# A nanobody against a Pseudomonas acyl carrier protein

The serine of an Asp-Ser-Leu motif is the landmark of this site on a Pseudomonas acyl carrier protein. Acidic side chains and exposed hydrophobic ones surround it. All structures and binding effects described here were computed, not observed.

Target sequence: MADPHSEMVIRCIVERLGLDRPPPVETRLIDLGMDSLDIVELLEDINKETGETISVKAISEGTTVSQLTALTRVQ

Starting nanobody sequence: QVQLVETGGGLVQAGGSLRLSCAASGNTDGIDIMGWYRQAPGKQRELVAAINTGGRTVYADSVQGRFTISRDNAKNAVYLQMNSLTPEDTAVYFCNAYDFYGANSWEFDQYWGQGTQVTVSS

The predicted pose of the binder on its target:
Amino acid sequence: MADPHSEMVIRCIVERLGLDRPPPVETRLIDLGMDSLDIVELLEDINKETGETISVKAISEGTTVSQLTALTRVQ
Amino acid sequence: QVQLVETGGGLVQAGGSLRLSCAASGNTDGIDIMGWYRQAPGKQRELVAAINTGGRTVYADSVQGRFTISRDNAKNAVYLQMNSLTPEDTAVYFCNAYDFYGANSWEFDQYWGQGTQVTVSS
Repeated sequence: MADPHSEMVIRCIVERLGLDRPPPVETRLIDLGMDSLDIVELLEDINKETGETISVKAISEGTTVSQLTALTRVQ
Repeated sequence: QVQLVETGGGLVQAGGSLRLSCAASGNTDGIDIMGWYRQAPGKQRELVAAINTGGRTVYADSVQGRFTISRDNAKNAVYLQMNSLTPEDTAVYFCNAYDFYGANSWEFDQYWGQGTQVTVSS
């Protein structure tokens, strides 16, 4: 995990959810126990860090941690 | 189609209070999250507060303890009580709603109000 974008996203997840350790990057966000408000808050944290705007429409039940990090890179 | 109508913005002295209201109309059956964002000149729009149908709330750190969000699920209305206002709270405040479509609780559309100006003078 040397990519700064991936590290930032994982930090936001760990901090928002109070996790003891980073989740595997293949973990689906829904499997972390996140509800709809958790997603809204997480995206807000990430958008504030990056200056970009990731739409909630880009997120689905199948979205993994690794896919979320890819969204931060594709712009 | 969902329409959001905001009321309650205006000019207020520092230390004062203001209450924003927003009502959703149209096809509101799928709305789960309602909330408020704000945008000051030259800055990014930021989340202020949000609330889901179950009453769980979230707040930006900068407003925690000063602002209270509440909702009336029957009316699809959300309210933001803003206390202890400072000039840093000056912004256009936008009502926002997340509307579910389909069977998956993670498939959302997002709707925005037109915005209401809040100006806090010193």

The landmark is the target's Ser36. Numbering runs sequentially along each chain, without an antibody scheme. Mutations always refer to the binder, and each variant was built on and compared with the current lead, initially the starting nanobody, which had no reliable pose.

## The CDR3 edge

Q110E, in CDR3, ranked far higher and became the current lead. The nanobody now had a defined pose, with Glu110 hydrogen bonding to the target's Ser55 and lying against its Lys57. A carboxylate plausibly suited this spot by accepting a hydrogen bond beside a positive charge.

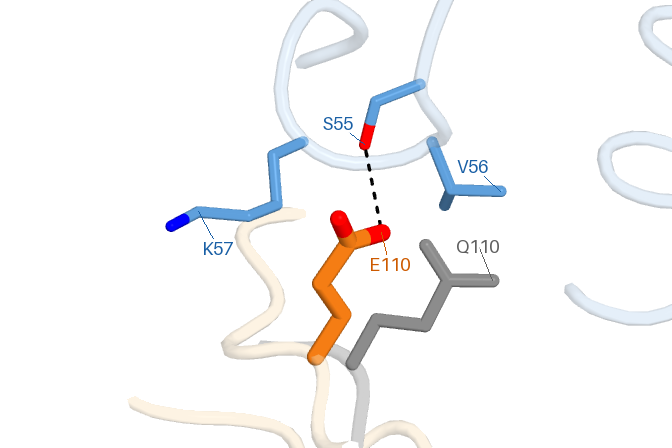
Q110E beside target Ser55, Val56 and Lys57, with the old side chain gray, the new one orange and target residues blue. The close-ups each come from a single predicted structure, whose polar contacts are dashed; a bond that most other predictions lack is treated as absent in the text.

## CDR2 and its neighbours across the acidic helix

N52S, in CDR2, left the ranking about level and was not kept. Asn52 had rested on the target's Leu37, whereas the shorter serine made no lasting contact, suggesting that this touch contributed little.

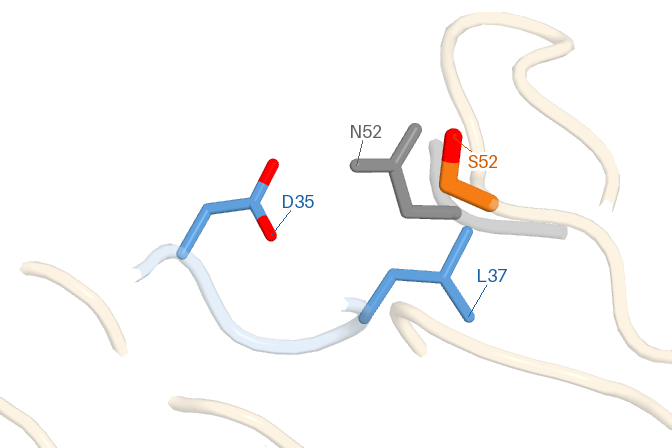
N52S near target Asp35 and Leu37.

With V58F/E110Y, the modelled interaction became far weaker and the pose uncertain. CDR2's Val58 had lain against the target's Glu41, and Glu110 had held its Ser55. Added bulk or the lost carboxylate could have been responsible.

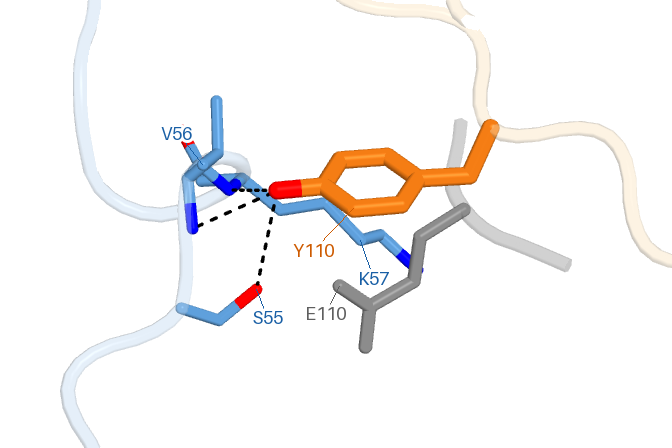
E110Y near target Ser55, Val56 and Lys57.

R56P/V58L/D109E also ranked far lower, without a dependable pose. CDR2's Arg56 had formed salt bridges with the target's Asp35 and Asp38 while covering its Leu37. Proline cannot pair with acids, though the larger residues at binder positions 58 and 109 may also have mattered.

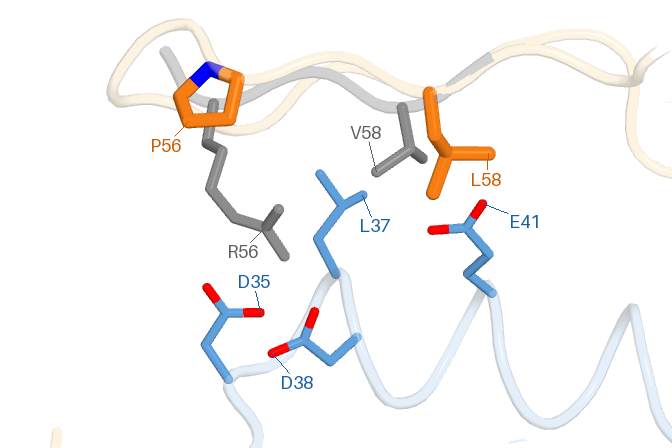
V58L and R56P near target Asp35, Leu37, Asp38 and Glu41.

N52W/F108L greatly weakened the modelled interaction and left no clear pose. CDR3's Phe108 had sat on the target's Ser36 and Val56. Leucine offers less surface there, while tryptophan may have crowded the target's Leu37.

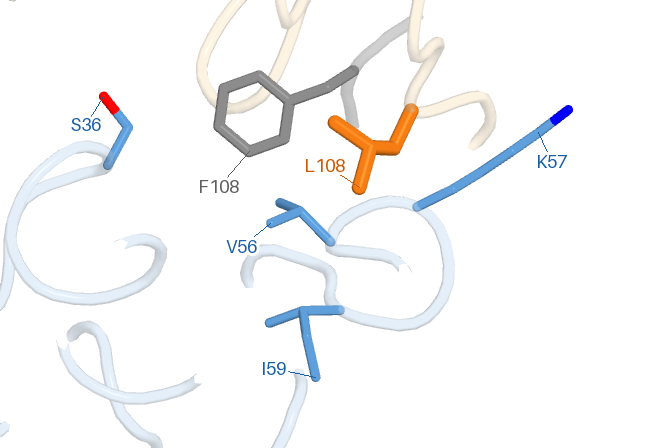
F108L near target Ser36, Val56, Lys57 and Ile59.

V58K ranked lower. Valine's contact with the target's Glu41 gave way to an uncertain pose, although lysine might have seemed a natural partner for that acid. Compact shape may have counted for more than charge.

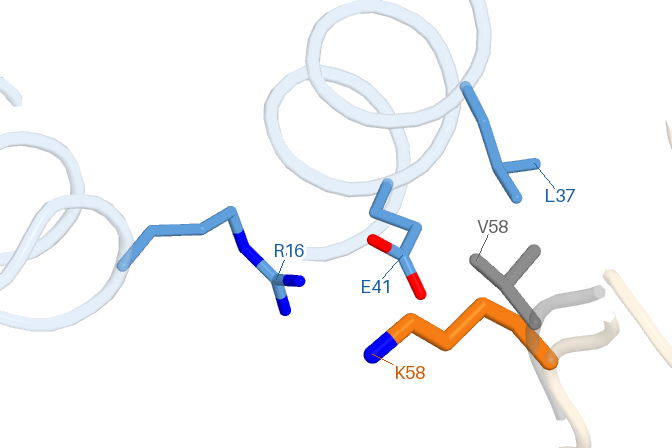
V58K near target Arg16, Leu37 and Glu41.

N52R/V58Y/Y98K fell far down the ranking, with no trustworthy pose. It enlarged CDR2 residues facing the target's Leu37 and Glu41, and replaced CDR3's Tyr98, which had covered the target's Val40 and Val56. The damage could not be assigned to one mutation.

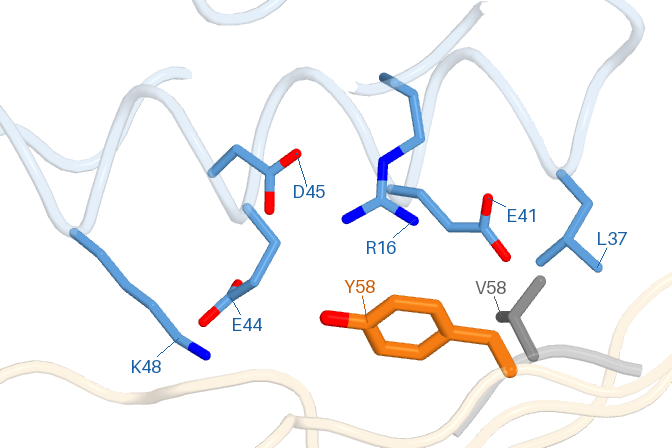
V58Y near target Leu37, Glu41 and Glu44.

## The hydrophobic patch and the flanking loops

I51M/N104S/W106F ranked about the same, so the lead stood. CDR3's Trp106 had spread across the target's Leu29, Ile30, Met34, Ile39, Ile59, Ser60 and Glu61. Phenylalanine kept all but Met34, so a smaller ring seemed adequate for this largely greasy patch. In the binder, Ser104 settled against the target's Glu61, Met51 lost isoleucine's faint touch on target Leu37, and Phe108 left target Ser36.

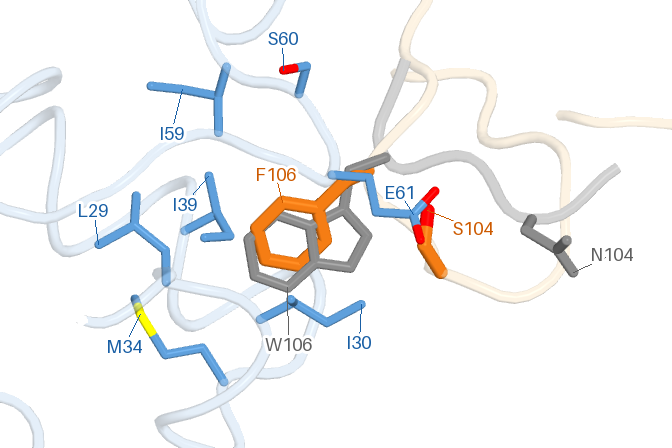
W106F and N104S near target Leu29, Ile30, Met34, Ile39, Ile59 and Glu61.

For I33S/N52W/D109Y, the modelled interaction was far weaker and the pose unresolved. CDR1's Ile33 had covered the target's Ser36 and Leu37, which a small polar serine would do poorly. Either new aromatic residue could have added to the loss.

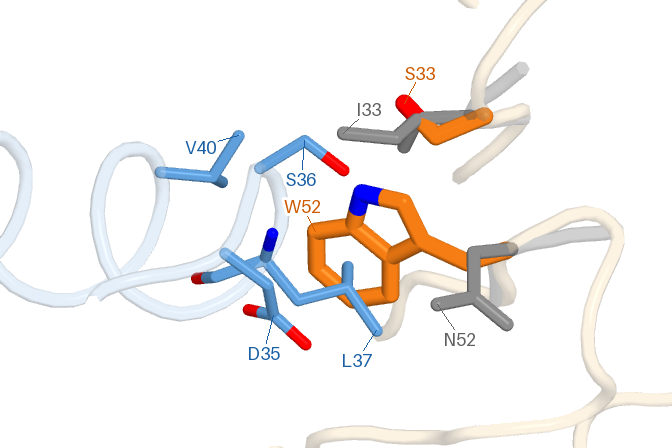
N52W and I33S near target Ser36, Leu37 and Val40, with the variant laid onto the earlier design's pose.

D109Y alone ranked lower. Asp109 had only grazed the target's Lys57, and tyrosine found no steady partner. So faint a contact hardly explains the drop, though longer-range charge attraction might.

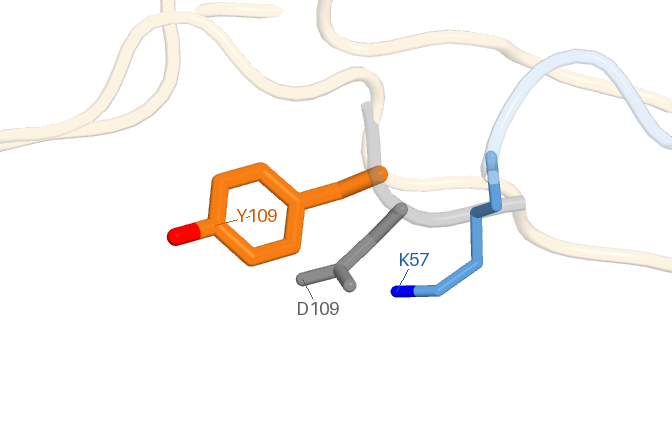
D109Y near target Lys57.

## The aspartates and the surface around Ser36

R56K/Y98K left the modelled interaction essentially unchanged and was not adopted. The binder's Lys56 retained the target's Asp35 salt bridge and Leu37 contact but lost Asp38. Lys98 lay on target Val40 and Val56 as tyrosine had, presumably through its hydrocarbon stem. Binder Trp106 and Phe108 slipped off target Met34 and Ser36, respectively.

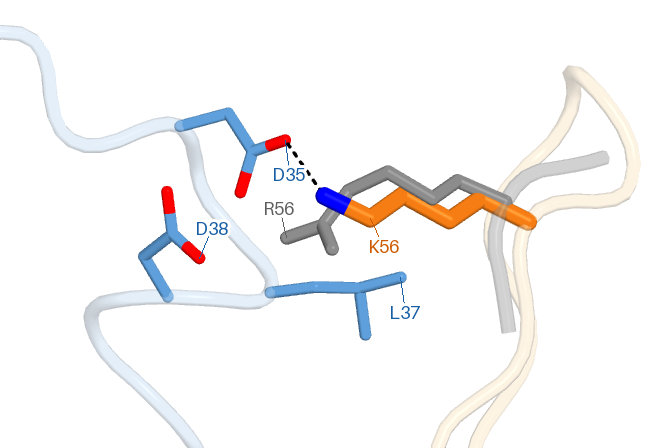
R56K near target Asp35, Leu37 and Asp38.

N52V/F108Y ranked lower and could not be placed reliably. It put a branched residue where Asn52 had met the target's Leu37, and added a hydroxyl to the ring lying on the target's Ser36 and Val56. Either might have fitted poorly.

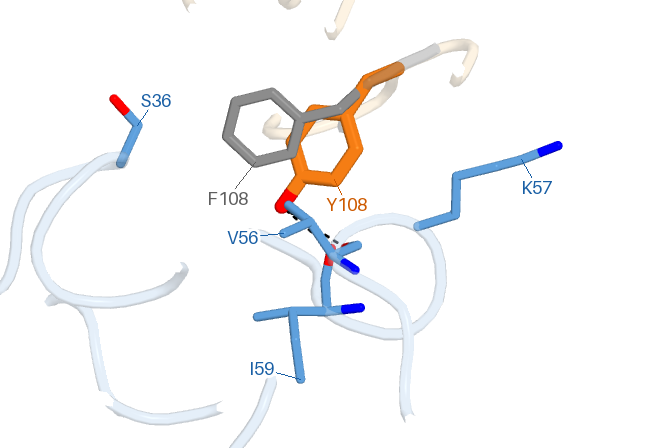
F108Y near target Ser36, Val56, Lys57 and Ile59.

R56L/Y98N made the modelled interaction much weaker, with no settled pose. Leucine could not replace arginine's salt bridges to the target's aspartates, and asparagine offered little hydrophobic cover for its Val40 and Val56. The tolerated lysines had preserved both kinds of chemistry.

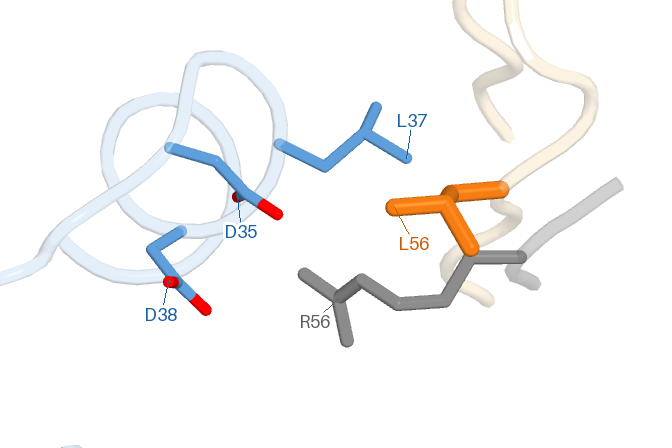
R56L near target Asp35, Leu37 and Asp38.

R56Y/W106R/E107Q ranked lower. The binder's Tyr56 lost the salt bridges and merely brushed target Leu37. Arg106 paired with target Glu61 but abandoned the hydrophobic patch, and Phe108 left target Ser36. Gln107 gained only glancing contacts with target Lys57, Ile59 and Ser60. The new ion pair apparently could not repay these losses.

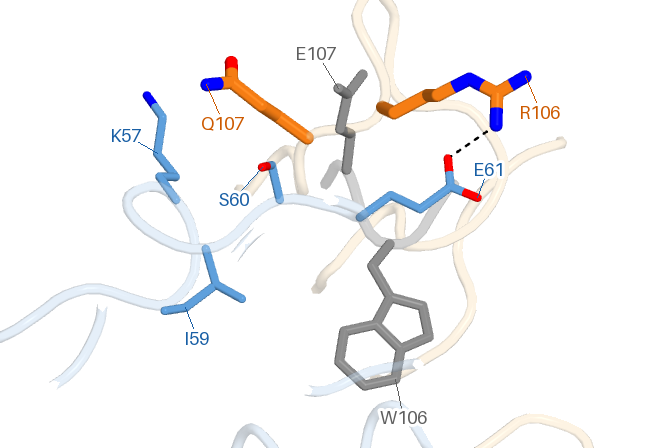
W106R and E107Q near target Lys57, Ile59, Ser60 and Glu61, with the old binder laid onto the new pose.

## CDR3 between Ser36 and Ile30

F100E/S105R ranked far higher and became the current lead. Glu100 gave up phenylalanine's contact with the target's Ser36, while Arg105 reached its Ile30, where serine had had no steady partner. Binder Ile33 gained target Val40 as Tyr98 lost it, and Phe108 gained target Lys57. Arginine's reach may have helped, but neither mutation was tested alone, and these modest shifts explain the large gain only partly.

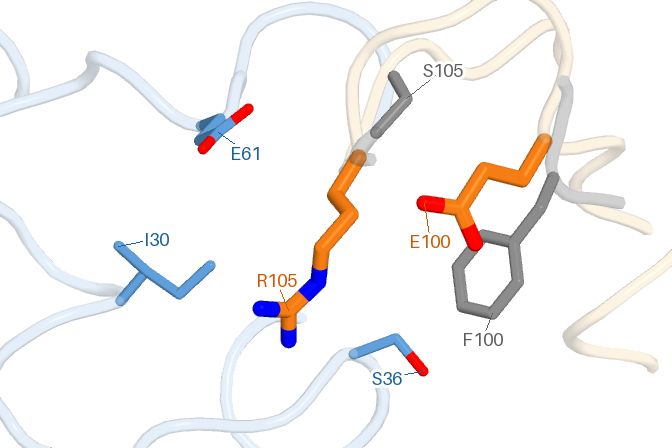
S105R and F100E near target Ile30, Ser36 and Glu61.

## The helix face and the framework

V58H sharply weakened the modelled interaction. Valine had by now been touching the target's Leu37 and Glu41; histidine lay on Glu41 and Glu44 instead. Binder Arg56 gained a salt bridge to target Glu41, and framework Glu46 escaped the like charge of target Glu44. However, framework Gln44 lost its hydrogen bonds to the backbone of target Asn47 and Glu52. The larger side chain probably shifted the binder's seating.

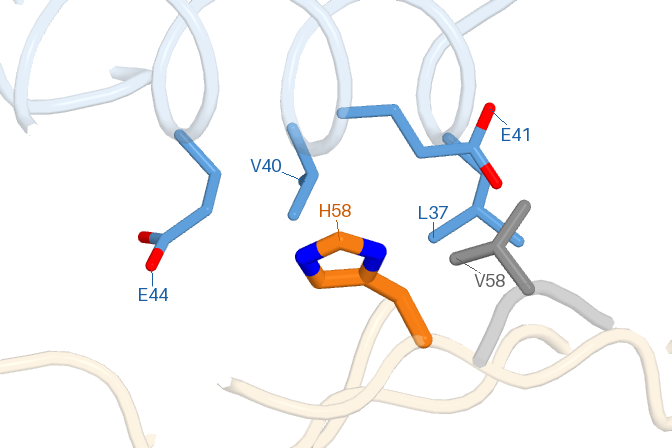
V58H near target Leu37, Val40, Glu41 and Glu44.

## The CDR3 aromatics

R56K/Y98V/W106F ranked higher and took over as the current lead. The binder's Lys56 kept target Asp35 and Leu37 but not Asp38, and Val98 still met target Val56. Phe106 shed target Met34 and Asp35, held the remaining patch, and formed a backbone-to-backbone hydrogen bond with target Glu61.

Elsewhere, binder Glu100 and Asn104 gained hydrogen bonds to target Ser36 and Glu61, respectively. Binder Ile33 and Leu47 left target Val40, and Glu46 moved away from target Glu44. The smaller side chains may have let CDR3 settle better. R56K and W106F had each appeared in neutral variants, so the gain may have depended on context.

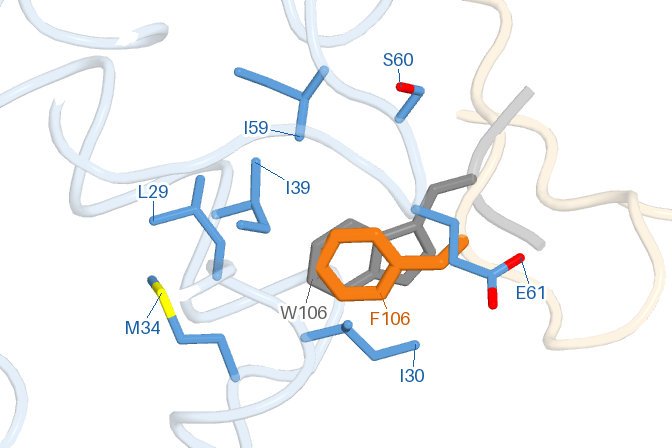
W106F near target Leu29, Ile30, Met34, Ile39, Ile59, Ser60 and Glu61.

I33R/F108Y ranked far lower. Arg33 kept isoleucine's contacts, added target Val40 and formed a salt bridge with target Glu41. Binder Tyr37 and Lys56 also gained polar links to target Glu44 and Asp38, respectively. Yet Tyr108 lost phenylalanine's contact with target Ile59, and framework Gln44 let go of target Asn47, Gly51 and Glu52. The added polar pairs seemingly came at the expense of overall fit.

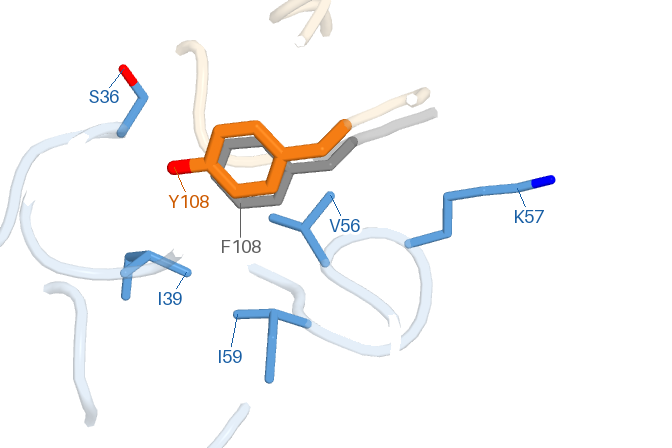
F108Y near target Ser36, Ile39, Val56, Lys57 and Ile59.

With A50S/F108I, the modelled interaction grew far weaker. CDR2's Ser50 skimmed the target's Leu37, as alanine had, and also Val40. Ile108 kept target Val56 but lost Ser36 and Ile59. Although binder Lys56 regained target Asp38, binder Asn104, Phe106 and Glu107 lost contacts with target Glu61, Leu29 and Ser60, respectively. The missing ring may have braced CDR3, though its effect was not isolated.

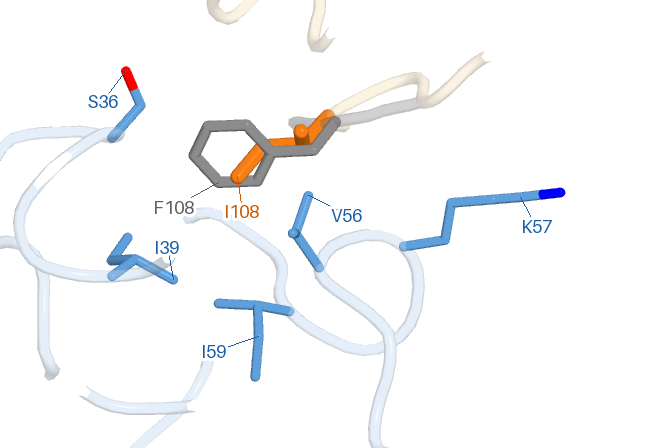
F108I near target Ser36, Ile39, Val56, Lys57 and Ile59.

## What the target wants

The best design carried R56K/Y98V/F100E/S105R/W106F/Q110E. It ranked far above the start, with a confidently predicted interface.

Final sequence: QVQLVETGGGLVQAGGSLRLSCAASGNTDGIDIMGWYRQAPGKQRELVAAINTGGKTVYADSVQGRFTISRDNAKNAVYLQMNSLTPEDTAVYFCNAVDEYGANRFEFDEYWGQGTQVTVSS

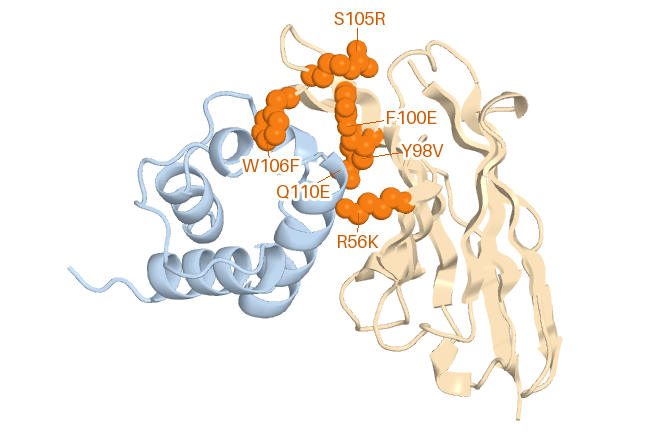
The final complex, with the target pale blue, the binder pale orange and side chains differing from the start as orange spheres.

The predictions favor a CDR3 with an aromatic ring at 106 over the target's Leu29, Ile30, Ile39 and Ile59, and phenylalanine at 108 across its Ser36, Val56 and Ile59. Binder position 98 needs some hydrocarbon against target Val56, but no ring. Glutamate at binder position 110, beside target Ser55 and Lys57, gave the clearest individual gain, while Glu100 and Arg105 were favored as a pair.

Along the acidic helix, the predictions favor lysine or arginine at binder position 56 facing target Asp35, compact valine at 58, and isoleucine at 33 over target Ser36 and Leu37. They also favor preserving framework Gln44's hydrogen bonds to the target backbone.

They argue against larger residues at 58 and tyrosine at 109. Less certainly, since these came with other mutations, they discourage bulk at 52, losing the charge at 56, replacing Phe108, and trading hydrophobic cover for a new salt bridge.